Scientist: The target is a bacterial DUF1904 family protein: MPFIRFHGFDEGFLKSFSPLLKQQLSVIMGVHENIVKIELVSSQPISDLPKYVEILMFPRPQEAHDVIAKWLNDQLEQRGFPKTHIFFVLLAPSLYYKEGKPLVNYTYAEWPAMKT

The starting binder is a nanobody, numbered sequentially along its chain: QVQLVESGGGLVQAGGSLRLSCAASGNIFSLNKVGWYRQTPGSQRELVATIIGFGSSNAGNTNYVDSVKGRFTISGDNAKNTVYLQMSSLKPEDTAVYYCNLASFDVKTLKLYNYWGQGTQVTVSS

This is the structural model for those sequences.
Amino acid sequence: MPFIRFHGFDEGFLKSFSPLLKQQLSVIMGVHENIVKIELVSSQPISDLPKYVEILMFPRPQEAHDVIAKWLNDQLEQRGFPKTHIFFVLLAPSLYYKEGKPLVNYTYAEWPAMKT
Amino acid sequence: QVQLVESGGGLVQAGGSLRLSCAASGNIFSLNKVGWYRQTPGSQRELVATIIGFGSSNAGNTNYVDSVKGRFTISGDNAKNTVYLQMSSLKPEDTAVYYCNLASFDVKTLKLYNYWGQGTQVTVSS
């Protein structure tokens, strides 16, 4: 269940960007668009911080994470944000709860490059 | 270079059934998603149903808009590169042009390609 949390961005940009982000990430991640969650995080920097994006999701093979990060980086560069840091916070499905129940029967979509 | 051909639309009485087909030709990357959308005059296209495609005959998590849950079923036949929308218990409110959409992602170039069919009319008479 991906949550994509943006730090150091503005709301106007994210509103205009989010339809593309939901459409393309859902295909890349093998999930439906309606479960892709996009947040703007408000925070007060204490030290110098780059703009950064936290991606909370269930684990995929390394190649899948590499494709997601590279795609997102390229999209942000094209839109004027070339120095964005991107990292993943990986969740276990059995520790993700909806209505007090864990996702015990979660099935990942297969990633094409993993079958070689 | 991908072409989508919808078929199976037509006129049907309320409570009836139709099966829409979307046949794809050309090169489709293994990361893909197919959706059925519908549109009435003066409105934007509305998502109806989606199916996740991964180049496997067993791929296929599906999702539906609430107004069609339990009445419509999206399915795929990877051998024929064809996606279906089985429409049951049709209501006059389901009258629309139905469009097939394919989103296909190339992991080598990091580009997503969107393709649309020309649409097929579904008319549900009361």

Where does it sit?

Colleague: It lies against helices bearing the target's V27, I28, V67, K70 and W71, and loops bearing G30 to H32, W111 and P112. All structures here are computed, and each change in binding reflects how a prediction model rates the interface, not a measurement.

Scientist: The first round pairs L31→M with K33→P in CDR1. The binder's L31 touches the target's W111 and P112, while its K33 meets target V27 and forms a salt bridge with E33.

Colleague: Computed binding goes down sharply, with no reliable placement for the nanobody. Proline cannot keep that salt bridge and may distort the backbone, but the swaps can't be judged separately.

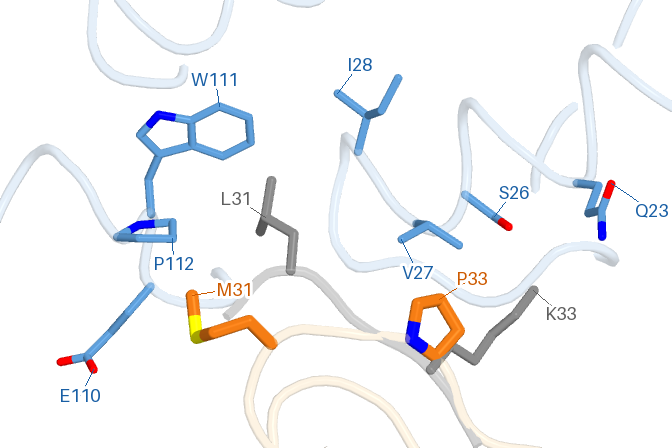
L31→M and K33→P overlaid on the earlier pose near target V27, W111 and P112, with old side chains gray, new ones orange and target residues blue. Throughout, dashed lines are the polar contacts of just the one model drawn; the text goes by what most predictions agree on, which may be fewer bonds.

Scientist: What about I52→N in CDR2 with L112→M in CDR3? The isoleucine rests on target G30, V31 and H32, the leucine on target Q24 and V27.

Colleague: Computed binding goes up, making this the working design. Asparagine keeps G30 and hydrogen-bonds to the V31 backbone, and methionine keeps leucine's partners, although binder T50 and N61 lose hydrogen bonds to target H32. A polar side chain may suit that loop's backbone, but either swap could be responsible.

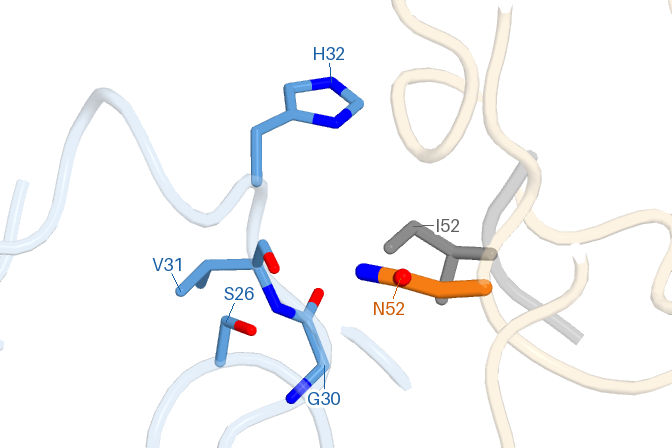
I52→N beside target G30, V31 and H32.

Scientist: Next come S30→W in CDR1 and N58→D in CDR2, where the old residues touch target P112 and A109, respectively.

Colleague: The pair is expected to reduce affinity greatly. Tryptophan reaches target E110 as well as P112, aspartate has no lasting partner, and the nanobody shifts. Either the bulk or a negative charge near E110 could be at fault.

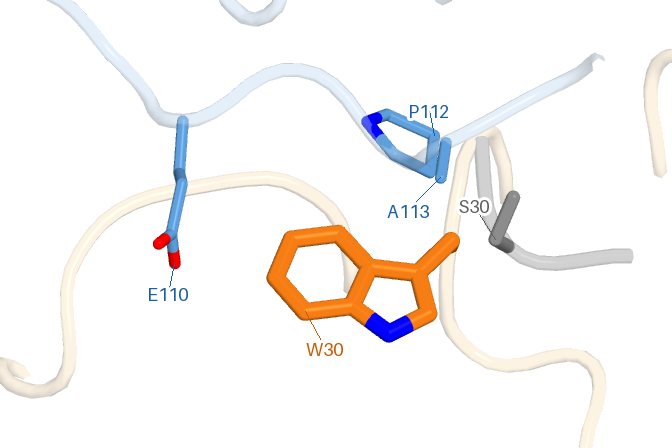
S30→W near target E110, P112 and A113.

Scientist: And V107→P in CDR3? That valine now leans on target V67.

Colleague: Computed binding holds steady, so valine stays. Proline touches target M114 instead, apparently trading one small hydrophobic contact for another.

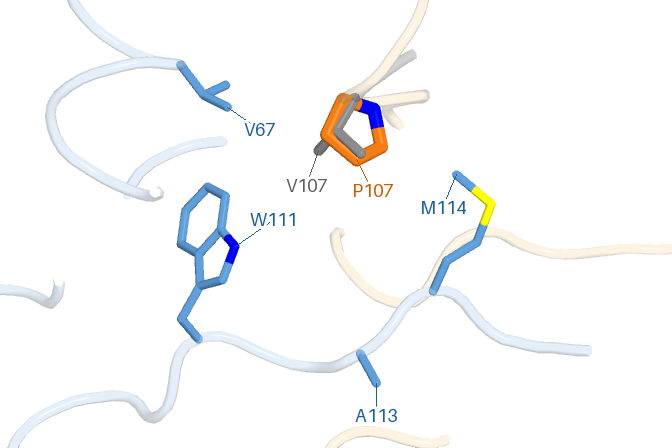
V107→P near target V67 and M114.

Scientist: Suppose the same valine against target V67 gets a larger replacement, V107→F.

Colleague: That is expected to reduce affinity. The ring still touches only V67, so its extra bulk finds no new partner. This position seems to prefer compact residues.

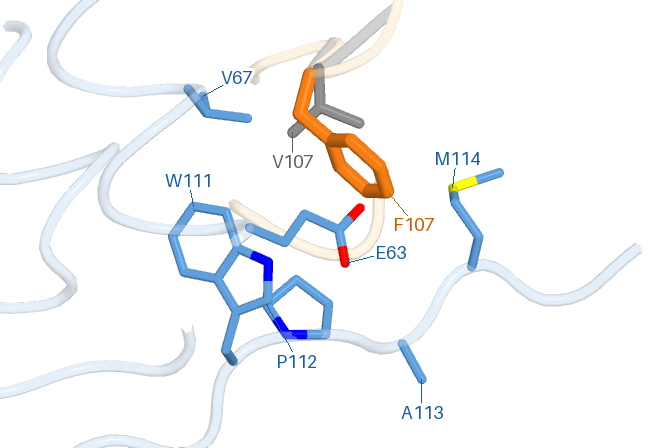
V107→F near target V67, W111 and M114.

Scientist: How does N52→D fare? The asparagine touches target G30 and bonds to the V31 backbone.

Colleague: Predicted affinity is about unchanged, and asparagine stays. Aspartate only grazes those residues, but the pose moves, and binder K33 gains contact with target S26 and a hydrogen bond to the V31 backbone. That may make up the loss.

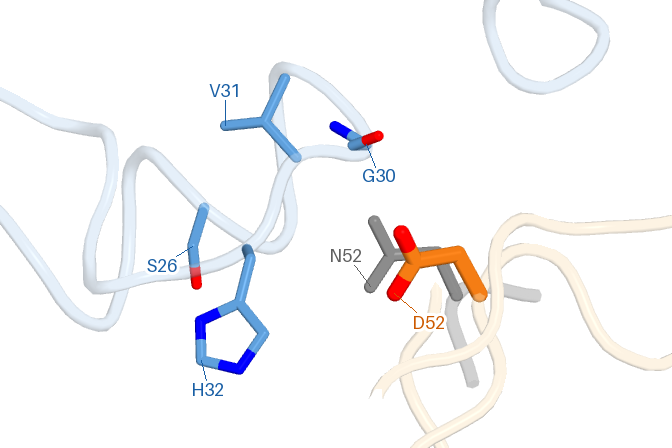
N52→D beside target G30, V31 and H32.

Scientist: Then there is L31→F, at the leucine lying against target W111 and P112.

Colleague: Down goes computed binding. Phenylalanine has the same partners, so the contacts don't explain it, though a rigid ring may fit less comfortably.

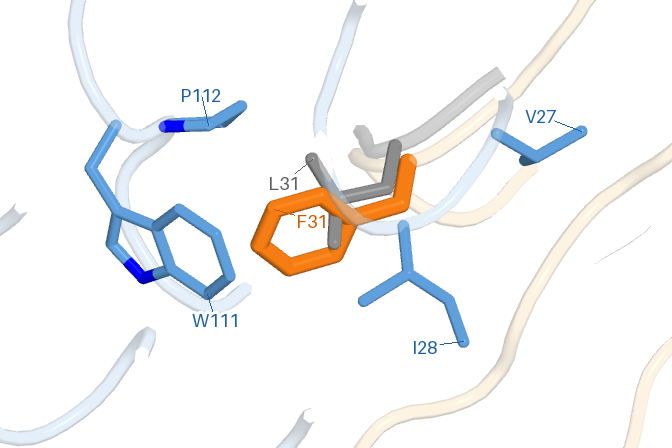
L31→F near target V27, I28, W111 and P112.

Scientist: Take K33→R with S56→R in CDR2. The lysine now hydrogen-bonds to target S26 and touches V27, and the serine has no regular partner.

Colleague: Together they are expected to enhance affinity, and both enter the working design. Binder R33 keeps those contacts, adding a hydrogen bond to the target's V31 backbone and a salt bridge with E33. Arginine's broad charged tip can serve several partners at once. R56 makes no lasting contact here, so R33 is the likelier cause, though it isn't tested alone.

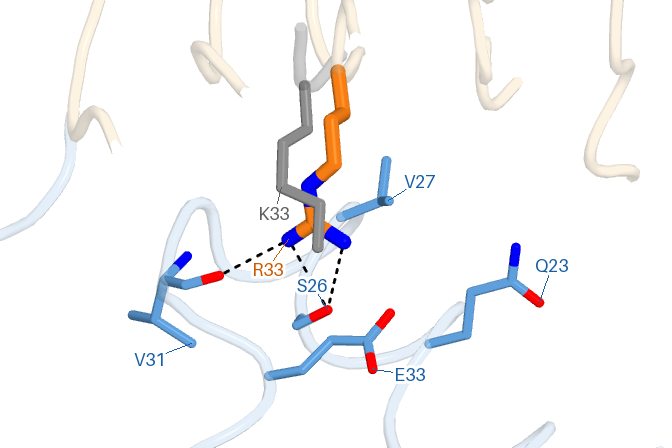
K33→R among target S26, V27, V31 and E33.

Scientist: What happens with I28→R in the binder's CDR1? That isoleucine has no consistent contact with the target.

Colleague: Computed binding goes down steeply, and the model finds no convincing pose. Contacts offer no explanation. Perhaps the isoleucine helps hold CDR1 in shape.

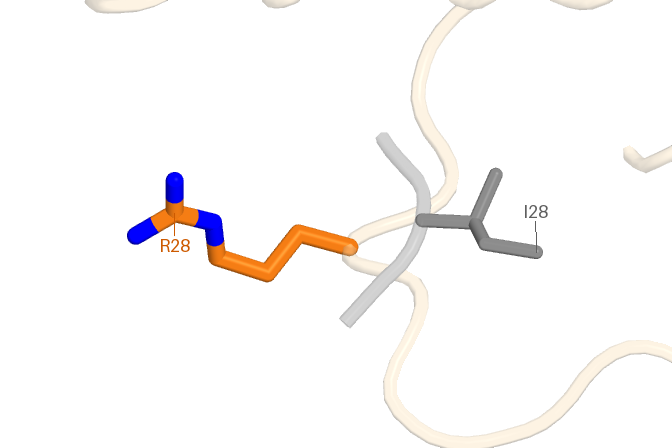
The binder's I28→R, with no target residue close enough to draw.

Scientist: Another round puts I28→V at that same spot, along with N52→R, replacing the asparagine at target G30 and V31.

Colleague: A large drop in affinity is predicted. Valine stays clear of the target, while arginine bonds to the G30 backbone. The nanobody shifts, gaining framework contacts but pulling its S30 and L31 off the target's W111–P112 loop. The long arginine may force that move, though valine could contribute.

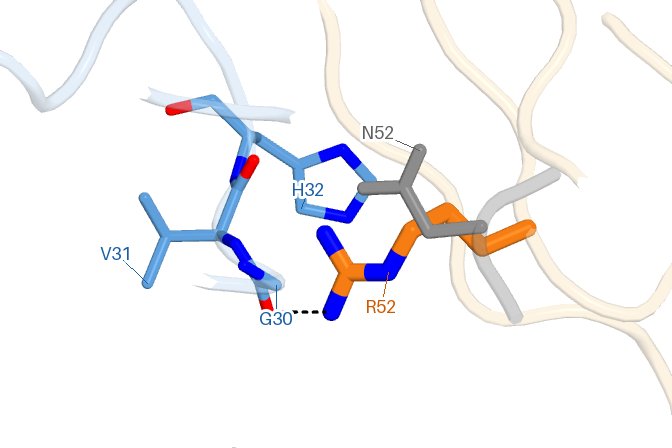
N52→R beside target G30, V31 and H32.

Scientist: In CDR3, consider K108→R with L110→E. The lysine has no stable partner, and the leucine lies against target K70.

Colleague: Computed binding goes down a long way. Arginine finds no partner either. The new glutamate forms a salt bridge with K70 but sits close to the target's negative D74. That repulsion, or losing leucine's hydrophobic surface, may outweigh the bridge.

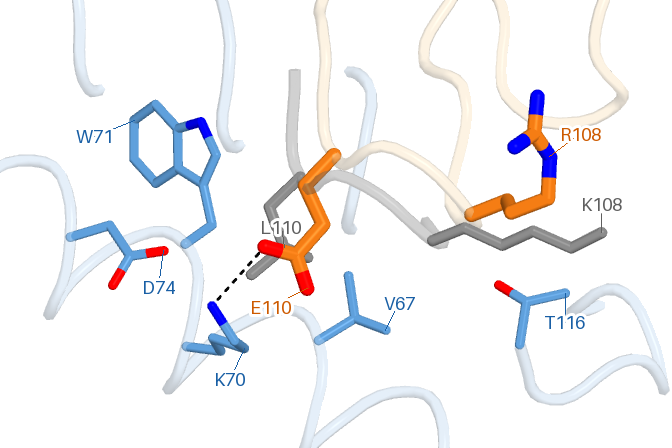
L110→E and K108→R, with target K70, W71 and D74.

Scientist: And L110→D alone, again replacing the leucine on target K70?

Colleague: It is expected to reduce affinity severely, and no dependable pose emerges. This swap stands alone, strengthening the inference that an acid is unwelcome here despite the nearby lysine.

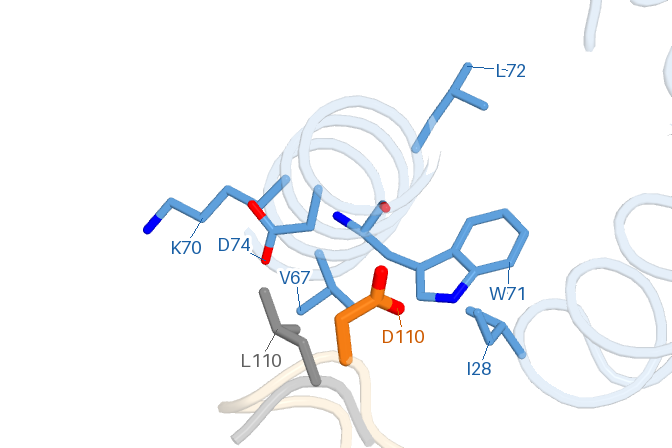
L110→D overlaid on the earlier pose near target K70, W71 and D74.

Scientist: Back in CDR1, how about F29→W with L31→I? The phenylalanine makes no sustained target contact, and the leucine touches target W111 and P112.

Colleague: Computed binding stays roughly level, so neither is adopted this round. Isoleucine adds target V27 and I28 to leucine's partners, tryptophan engages nothing, and binder V107 loses target V67. Gains and losses may cancel.

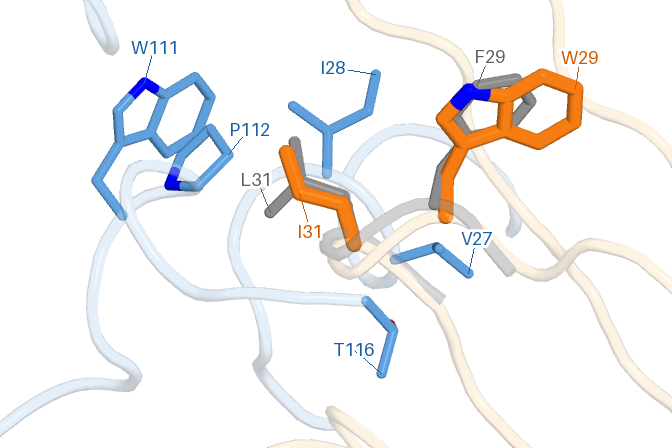
L31→I and F29→W, with target V27, I28, W111 and P112.

Scientist: What does L31→I do by itself, at that leucine on target W111 and P112?

Colleague: Computed binding goes up, and the swap joins the working design. Isoleucine again spans target V27, I28, W111 and P112, and binder A103 now touches V27. Branching nearer the backbone seems to let it bridge helix and loop. The comparison suggests that F29→W masked this benefit.

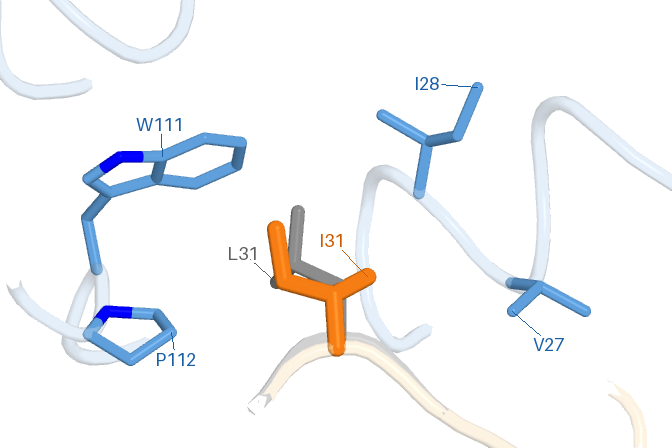
L31→I among target V27, I28, W111 and P112.

Scientist: From there, I31→F replaces the isoleucine spanning that helix and loop.

Colleague: Expect it to reduce affinity substantially. The ring retains target I28, W111 and P112 and reaches M114, but both it and binder A103 lose V27. As with L31→F, a ring seems a poor fit, perhaps holding the nanobody off the helix.

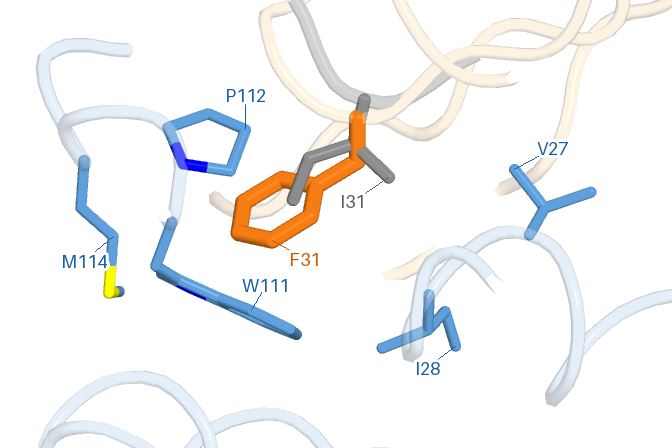
I31→F near target V27, I28, W111, P112 and M114.

Scientist: What of F105→G with L110→W in CDR3? The phenylalanine nestles against target I28, V67 and W71, and the leucine against K70.

Colleague: Computed binding goes down heavily, leaving no trustworthy pose. Glycine removes a large hydrophobic side chain and may loosen the loop, while tryptophan could crowd the helix. Their effects can't be separated.

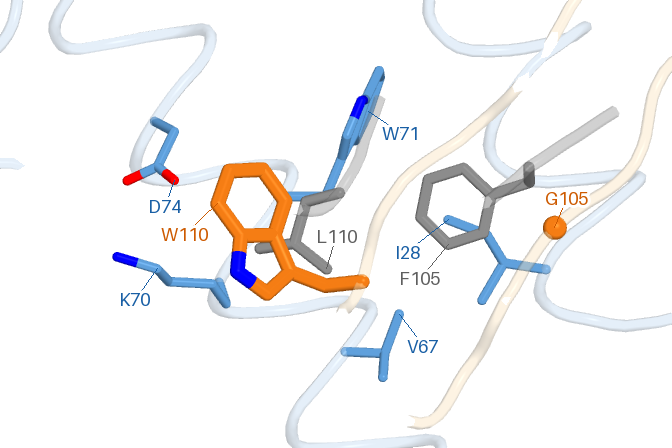
L110→W and F105→G near target I28, V67, K70 and W71.

Scientist: Which design comes out best overall?

Colleague: The one carrying L31→I, K33→R, I52→N, S56→R and L112→M. Its predicted interface is confident, and its computed binding is far above the start: QVQLVESGGGLVQAGGSLRLSCAASGNIFSINRVGWYRQTPGSQRELVATINGFGRSNAGNTNYVDSVKGRFTISGDNAKNTVYLQMSSLKPEDTAVYYCNLASFDVKTLKMYNYWGQGTQVTVSS

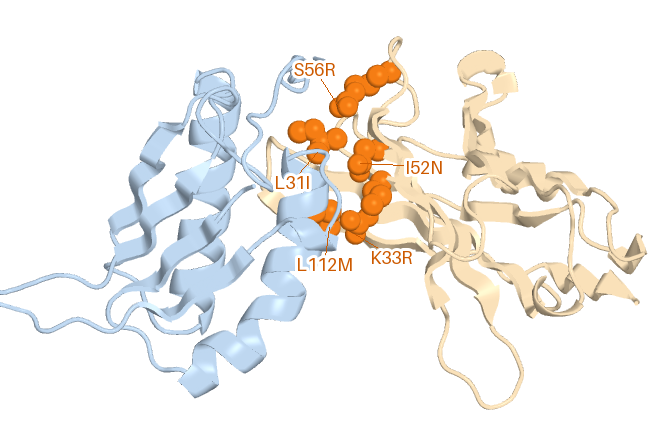
The final complex, with the target pale blue, the binder pale orange and side chains that differ from the start as orange spheres.

Scientist: So what does this target want from a binder?

Colleague: The predictions favor a closely fitted hydrophobic center with polar partners around it. On the binder, isoleucine at 31 bridges target V27 and I28 to W111 and P112. F105 covers target I28, V67 and W71, L110 lies along K70, and M112 meets Q24 and V27. Position 107 suits a compact side chain.

Among the polar positions, the best design has arginine at 33, reaching target S26, E33 and nearby backbone, and asparagine at 52, bonding to the G30 backbone. Binder R56 ends up against target P112, though its own contribution is unknown.

The predictions argue against phenylalanine at binder positions 31 and 107, an acid at 110, and arginine at 28, even though that position lies off the interface. Proline at 33, tryptophan at 30, arginine at 52 and glycine at 105 also warrant caution, but each appears only alongside another swap.